# Engineering a nanobody against sand fly LAMTOR5

The target was late endosomal/lysosomal adaptor and MAPK and MTOR activator 5 (LAMTOR5) from sand flies (Phlebotominae).

Target sequence, possibly one domain of the protein: MDSNLETFCREILETPNTEGCLLANGQGLCIEAKGKVASPESSGILVALSEQAAKLEPNSNPPTVVLDYKDLTCFIQKHDSHTTAVYRRKK

Starting nanobody (VHH) sequence: QLQLVESGGGLVQAGGSMRLSCAASGSIILYIMGWHRQAPGKQRELVAAILGGSTSYDDSVKGRFTISRDNTKNTVYLQMNSLKVEDTAVYYCARTAPVLPETTYWGQGTQVTVSS

A model of the two together, with the target as the first chain:
Amino acid sequence: MDSNLETFCREILETPNTEGCLLANGQGLCIEAKGKVASPESSGILVALSEQAAKLEPNSNPPTVVLDYKDLTCFIQKHDSHTTAVYRRKK
Amino acid sequence: QLQLVESGGGLVQAGGSMRLSCAASGSIILYIMGWHRQAPGKQRELVAAILGGSTSYDDSVKGRFTISRDNTKNTVYLQMNSLKVEDTAVYYCARTAPVLPETTYWGQGTQVTVSS
């Protein structure tokens, strides 16, 4: 159960151009954060962003929320009972 | 290394039903699981995908096909009803990390043949 969740962030970090991965539960608790850019303290805000974005089209599948920074892009995805954030380097 | 093994394919008459299974050797919980198909001479196309409780379908199969998953068995299913000759293809199971299409793992495929 928990080991399955742990392997997700490890696999993400092994992907080229990924700098961070954060996994949170539906209450905003950080389950795992890997990579320097993925701060565990961000989990509550990331979950809130994904939950509010989903309310824009409640009859559709949850959207991917994209935070576009200068050198980095953060992708936030809601998975029912989990939220993930993947941080990718811009080339 | 993750392995995906499809089963359940075969020969079926038009109008019939068939259920495909895809057993994964690792976790599927946080991943997009999908069924793709490739007919002879055509490109592989997405048929259905599931992420968490959210599903999506190609227009050609909506109302006829249902994707589902059993996380305790690391298995994904495709229930195919009202089959048509045009559904004849090799069906592939795929696992992809969200937003990261380069992470896709493919199964070996299972043949589905619909006869009239």
């Amino acid at each position: 159960m928990d080991s399955n969740l742990e392997t997700f962030c490890r696999e993400i970090l092994e992907t080229p151009n990924t700098e961070g991965c954060l996994l949170a539960n539906g209450q905003g608790l950080c389950i795992e954060a890997k990579g320097k850019v993925a701060s565990p303290e961000s989990s509550g805000i990331l979950v809130a962003l994904s939950e509010q974005a989903a309310k824009l089209e409640p009859n559709s599948n949850p959207p991917t929320v994209v935070l576009d920074y200068k050198d980095l892009t953060c992708f936030i995805q809601k998975h029912d009972s989990h939220t993930t954030a993947v941080y990718r380097r811009k080339k | 290394q993750l392995q995906l093994v499809e089963s359940g394919g075969g020969l079926v008459q038009a109008g019939g039903s068939m259920r495909l299974s895809c057993a994964a050797s690792g976790s599927i919980i946080l991943y997009i699981m999908g069924w793709h198909r490739q007919a002879p001479g055509k490109q592989r196309e997405l048929v259905a995908a599931i992420l968490g409780g959210s599903t999506s379908y190609d227009d050609s199969v909506k109302g006829r096909f249902t994707i589902s998953r059993d996380n305790t068995k690391n298995t994904v299913y495709l229930q195919m009803n009202s089959l048509k000759v045009e559904d004849t293809a090799v069906y592939y199971c795929a696992r992809t990390a969200p937003v990261l299409p380069e992470t896709t793992y493919w199964g070996q495929g299972t043949q589905v043949t619909v006869s009239s």

The site on the target comprised a helix bearing Phe8, Glu11 and Ile12, strands bearing Phe75, Val86 and Arg88, and loops containing Thr15, Asn61, His79 and Asp80. Numbering is sequential along each chain and follows no antibody scheme. Nothing was measured; all structures and effects on binding were computed.

Trial 1. S54L/R95Y/Y105I altered the starting nanobody, whose Ser54 lay against target Asn61, while its Arg95 formed a salt bridge with target Glu11 and its Tyr105 grazed that glutamate. The variant ranked far lower and could not be placed reliably on the target. Losing the charge pair was a plausible cause, although the substitutions were not tested separately.

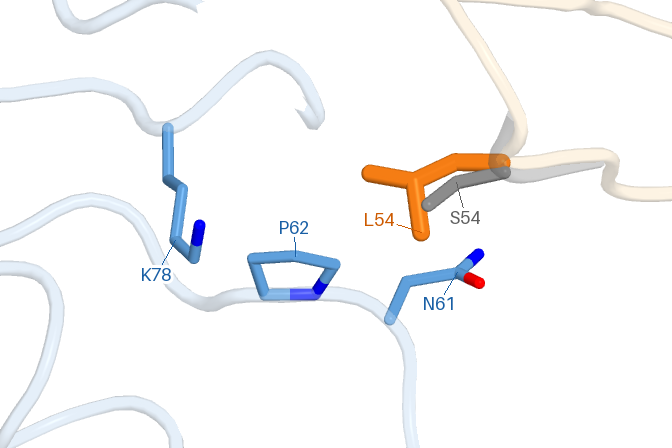
S54L overlaid on the earlier pose near target Asn61, Pro62 and Lys78, with the old side chain gray, the new one orange and target residues blue. The close-ups each come from a single predicted structure, whose polar contacts are dashed; a bond that most other predictions lack is treated as absent in the text.

Trial 2. L51V/G53S changed the binder's CDR2 loop, where Leu51 rested on target Gln77 and His79 and the Gly53 backbone hydrogen-bonded to target Asp80. This pair ranked lower than the start. Serine added a hydrogen bond to Asp80, but the shorter valine scarcely reached the target, and the lost packing probably outweighed the gain.

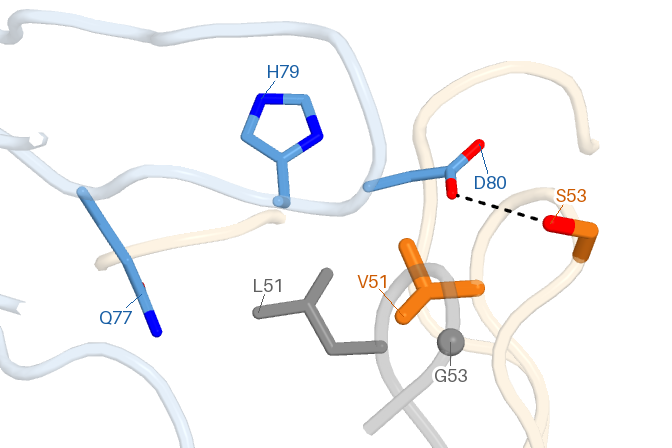
L51V/G53S beside target Gln77, His79 and Asp80.

Trial 3. L30N/G52Y replaced a CDR1 leucine nestled among target Leu5, Phe8, Leu23 and His82, and a glycine that brushed target Asp80. The design ranked lower. Asparagine kept only Phe8 and Leu23, tyrosine met His82, and the nanobody shifted, losing contact with target Asn61. Either a polar amide in a largely hydrophobic patch or the bulky new ring could have been responsible.

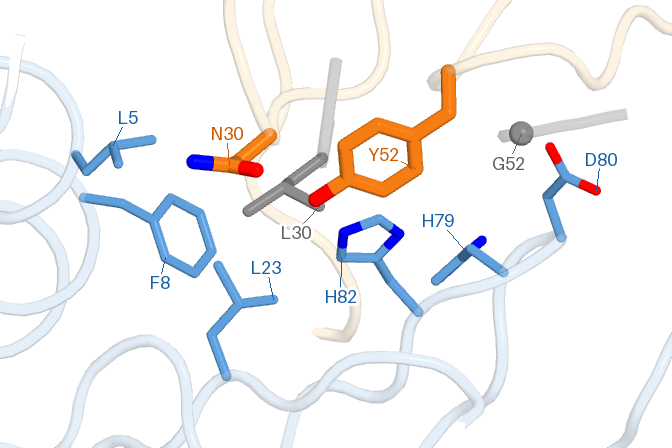
L30N/G52Y with target Leu5, Phe8, Leu23, Asp80 and His82.

Trial 4. In Y31N/S56D/R95H, the original tyrosine touched target Phe8 and hydrogen-bonded to target Glu11, the serine skimmed target Asn61, and the arginine paired with Glu11. The result ranked far lower, with no dependable model of the complex. Asparagine and histidine are shorter, and histidine is mostly neutral, so Glu11 may have lost both partners.

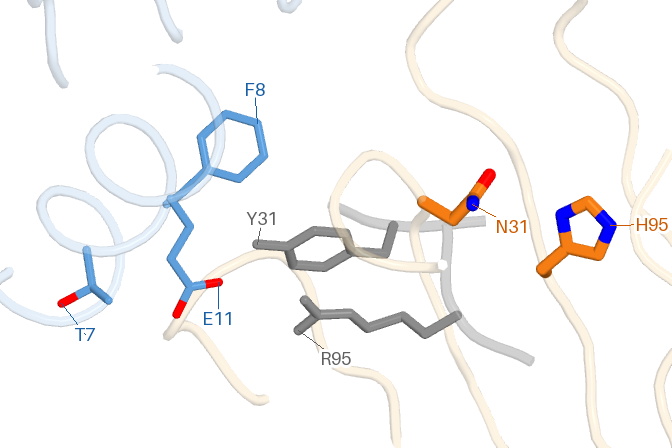
Y31N/R95H near target Thr7, Phe8 and Glu11.

Trial 5. G53S/A97I/V99F combined the serine facing target Asp80 with changes in the binder's CDR3, where Ala97 had just reached target Ile12 and Val99 touched target Phe75. It ranked higher and became the best design so far. Serine again bonded to Asp80, isoleucine covered target Phe8, Glu11 and Ile12, and phenylalanine spread across target Thr64, Phe75, Ile76, Gln77 and Val86. The larger hydrophobic side chains likely filled unused space.

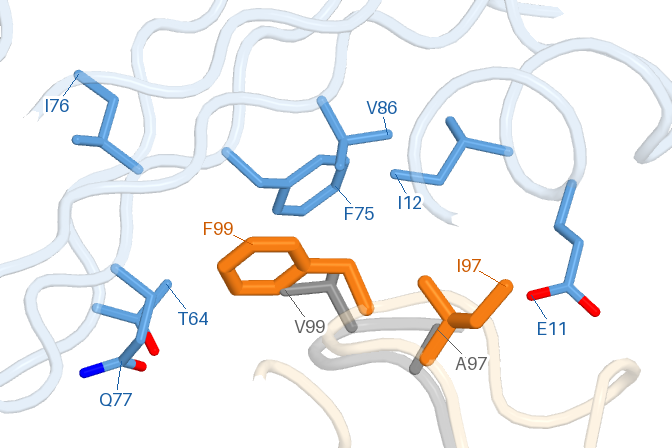
A97I/V99F against target Glu11, Ile12, Thr64, Phe75 and Val86.

Trial 6. Y31L/L51A/S53H exchanged the tyrosine contacting target Phe8 and Glu11, the leucine on target Gln77 and His79, and the serine bonded to target Asp80. Against the trial 5 design it ranked far lower, and its placement was uncertain. Leucine lacks tyrosine's hydroxyl and alanine offers little surface, so several interactions may have disappeared together.

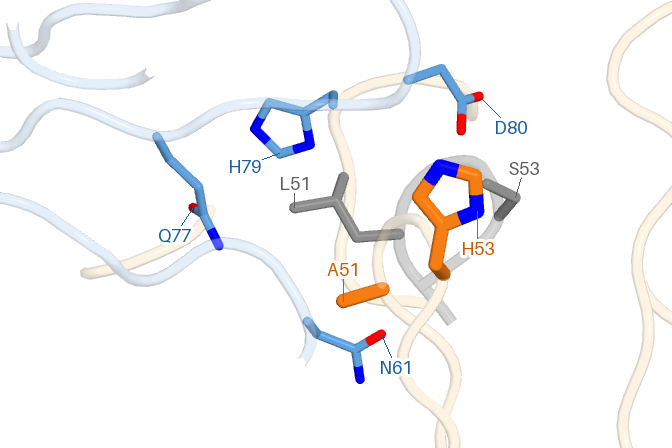
L51A/S53H near target Asn61, Gln77, His79 and Asp80.

Trial 7. Before S27G/L30N/S53K/S56Y, binder Ser27 touched target Asn4, binder Leu30 occupied the patch around target Phe8, binder Ser53 bonded to target Asp80, and binder Ser56 had no lasting contact. The combination ranked lower. Glycine hardly reached Asn4, asparagine lost target Leu5 and His82, lysine kept only the backbone bond, and tyrosine found no partner. These accumulated losses probably explained the decline.

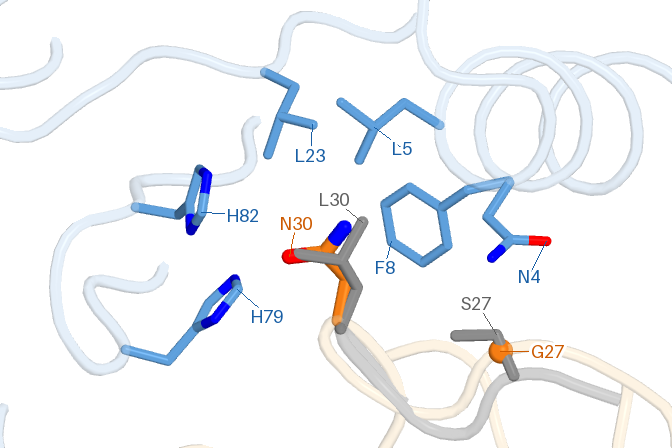
S27G/L30N with target Asn4, Leu5, Phe8 and His82.

Trial 8. I29Q/G52D replaced an isoleucine with no stable contact and the glycine bordering target Asp80. Ranking higher, this variant became the best design so far. Glutamine made only glancing contacts, whereas aspartate packed against target His79 and Asp80, hydrogen-bonding to the histidine and to the Asp80 backbone. These bonds may have outweighed the repulsion between the two neighboring carboxylates.

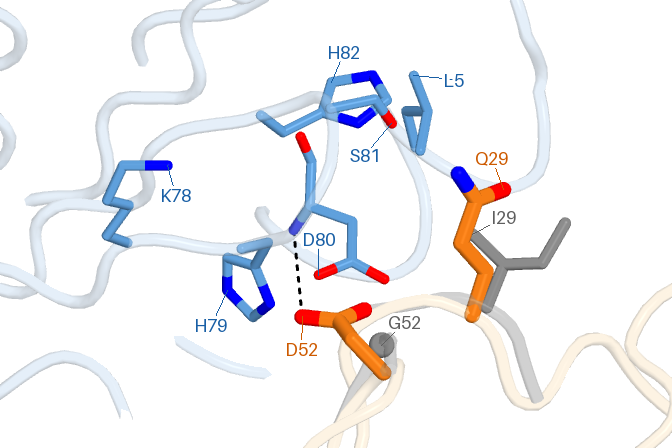
I29Q/G52D beside target Leu5, His79, Asp80 and His82.

Trial 9. I32R/I97F/F99V changed binder Ile32, which had no steady partner, binder Ile97 on the target helix, and binder Phe99 on the target strands. It ranked lower than the trial 8 design. Arginine made no lasting contact, the new phenylalanine traded target Glu11 for Thr84 and Val86, and valine retained only target Thr64 and Phe75. Reduced packing at position 99 was one likely cost.

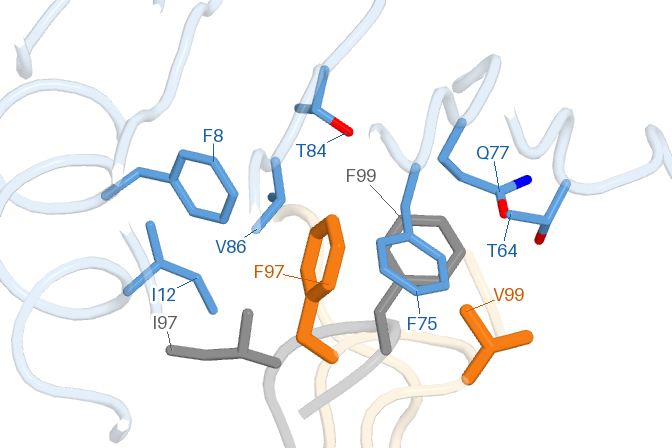
I97F/F99V among target Phe8, Ile12, Phe75, Thr84 and Val86.

Trial 10. L51V/I97F altered the leucine on target Gln77 and His79 and the isoleucine on target Phe8, Glu11 and Ile12. A lower rank followed. Valine lost contact, phenylalanine left Glu11 and reached target His79, Thr84 and Val86, and binder Asp52 lost its hydrogen bond to His79. The ring may have disturbed that region just as the shorter valine withdrew support.

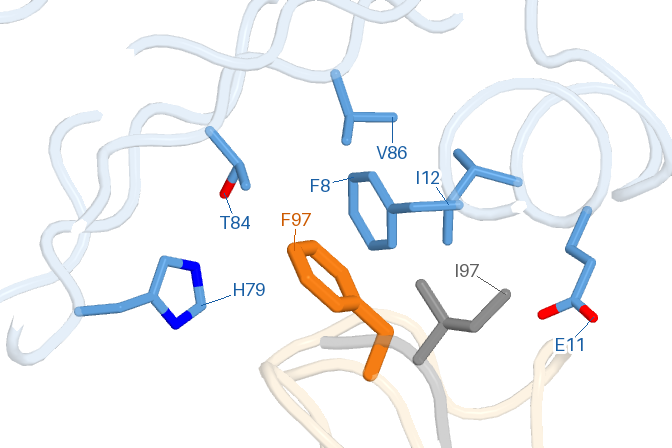
I97F with target Phe8, Glu11, Ile12, His79 and Val86.

Trial 11. Q29L/S53L/I97V replaced the lightly engaged glutamine near target Leu5, the serine bonded to target Asp80, and the isoleucine on the target helix. The design ranked far lower. Valine kept the same helix partners and position 29 remained peripheral, but binder Leu53 made neither hydrogen bond to Asp80. A hydrophobic group facing this acid seemed the likeliest problem.

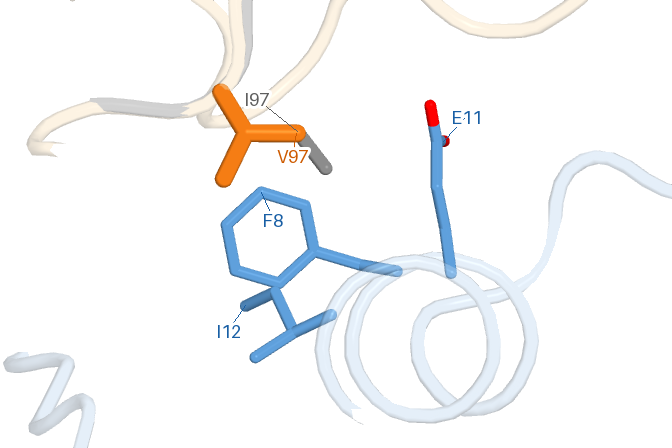
I97V against target Phe8, Glu11 and Ile12.

Trial 12. T55P/E102N changed a threonine grazing target Asn61 and a glutamate that touched target Thr15 and formed a salt bridge with target Arg88. This variant ranked lower. Proline still grazed Asn61, while asparagine held no steady contact. The missing charge pair was the simplest explanation, though proline might also have constrained CDR2.

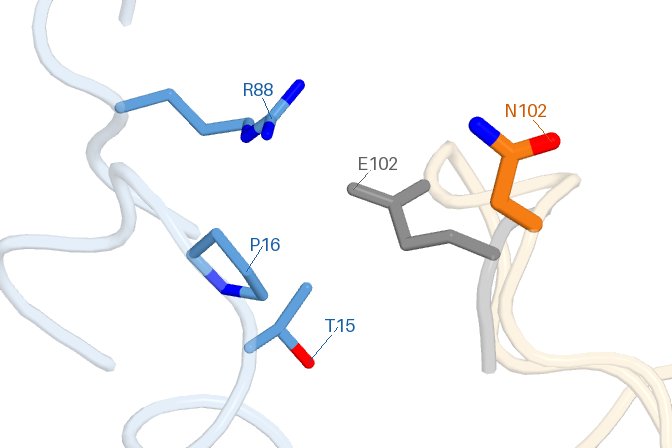
E102N near target Thr15, Pro16 and Arg88.

Trial 13. S54Q/L100S involved the serine on target Asn61 and a leucine seated among target Ile12, Thr15, Thr18, Val86 and Arg88. Together the substitutions ranked lower. Glutamine reached target Pro62 and hydrogen-bonded to the backbone of target Lys78, and the new serine bonded to Arg88. These additions apparently could not replace the leucine's hydrophobic packing.

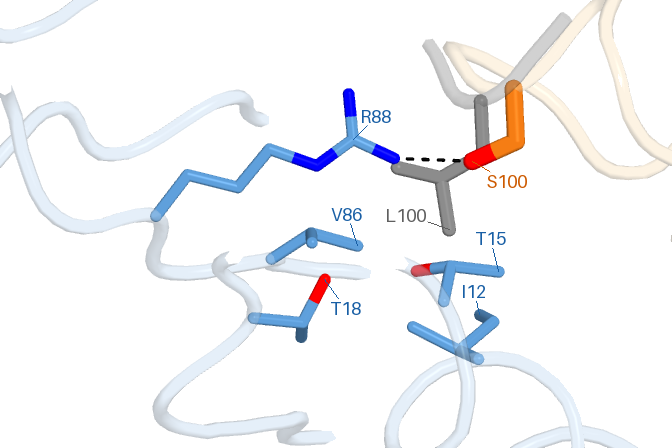
L100S among target Ile12, Thr15, Thr18, Val86 and Arg88.

Trial 14. I32W/S54R/T96S/T103N changed binder Ser54 on target Asn61, binder Thr103 on target Thr15, and two residues without persistent contacts. It ranked higher and was carried forward. Arginine lay along target Asn61 and Pro62 and formed a salt bridge with target Asp80, perhaps offsetting the nearby charge of binder Asp52. The new asparagine hydrogen-bonded to Thr15, and the binder's Phe99 backbone to target Arg88. Positions 32 and 96 still lacked partners, so contacts could not explain any contribution from them.

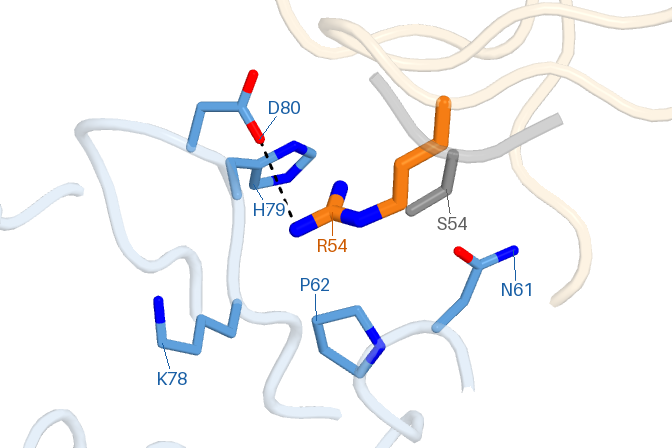
S54R beside target Asn61, Pro62 and Asp80.

Trial 15. Q29S/L30T/D52R/I97L replaced the glutamine now on target Leu5, the leucine on target Leu5, Phe8 and His79, the aspartate bonded to target His79 and Asp80, and the isoleucine on Phe8. Compared with the trial 14 design, it ranked far lower and had no reliable binding orientation. Smaller CDR1 side chains and a long arginine in the aspartate's place could both have contributed.

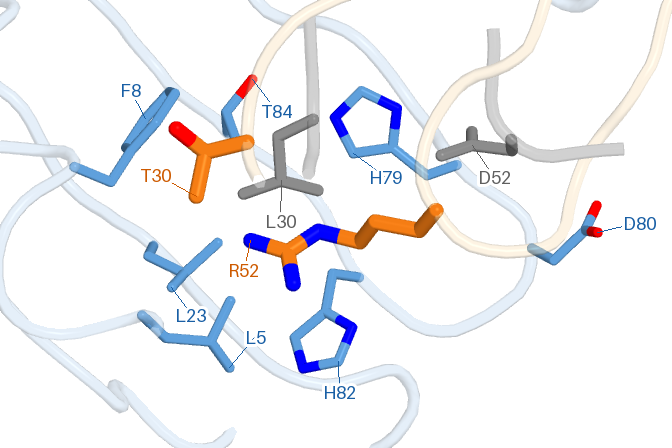
L30T/D52R near target Leu5, Phe8, His79 and Asp80.

Trial 16. W32I/D52G/F99V/N103T restored starting residues in place of the unengaged tryptophan, the aspartate at target His79 and Asp80, the phenylalanine on the target strands, and the asparagine bonded to target Thr15. The reversion ranked far lower. Glycine and threonine only brushed their partners, valine touched target Phe75 alone, and isoleucine stayed unengaged, suggesting that the lost bonds and packing mattered collectively.

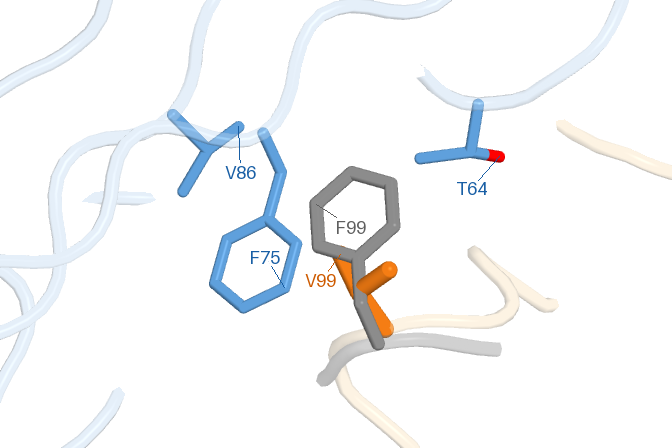
F99V with target Thr64, Phe75 and Val86.

Trial 17. D52I/R95L put hydrophobic residues in place of the aspartate bonded to target His79 and Asp80 and the arginine paired with target Glu11. It ranked far lower, yielding no trustworthy complex. Neither new side chain can form hydrogen bonds or salt bridges, so both polar attachments were probably lost.

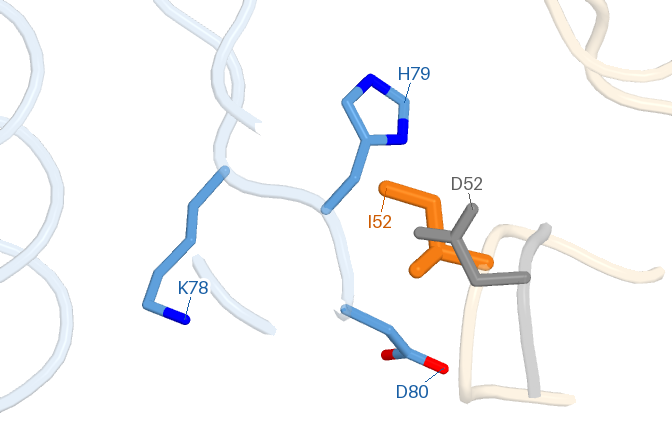
D52I overlaid on the earlier pose near target Lys78, His79 and Asp80.

The best design overall came from trial 14 and carried I29Q/I32W/G52D/G53S/S54R/T96S/A97I/V99F/T103N. It ranked far higher than the start, and its interface was predicted with confidence.

Final sequence: QLQLVESGGGLVQAGGSMRLSCAASGSIQLYWMGWHRQAPGKQRELVAAILDSRTSYDDSVKGRFTISRDNTKNTVYLQMNSLKVEDTAVYYCARSIPFLPENTYWGQGTQVTVSS

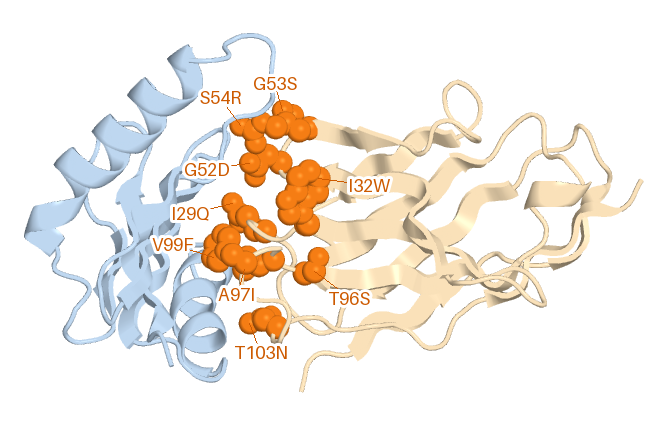
The final complex, with the target pale blue, the binder pale orange and side chains that differ from the start as orange spheres.

The predictions favor a hydrophobic center bordered by polar partners, although each preference is inferred from substitutions made in groups. In the center, they favor binder Leu30 and Ile97 against target Phe8, binder Leu51 against target His79, an aromatic ring at position 99 over target Phe75 and Val86, and binder Leu100 between target Ile12 and Val86. Around it, they favor binder Tyr31 and Arg95 for target Glu11, binder Glu102 for target Arg88, and binder Asn103 for target Thr15. The target's His79 and Asp80 loop was best matched by short hydrogen-bonding residues at binder positions 52 and 53, with arginine at 54.

Changes to avoid, according to the predictions, are removing the binder's charges at 95 or 102, shortening 51 or 99, making 30 or 100 polar, and placing bulky residues at 52 or 53. Both variants with phenylalanine at 97 also ranked lower, so an aliphatic side chain is the better-supported choice there.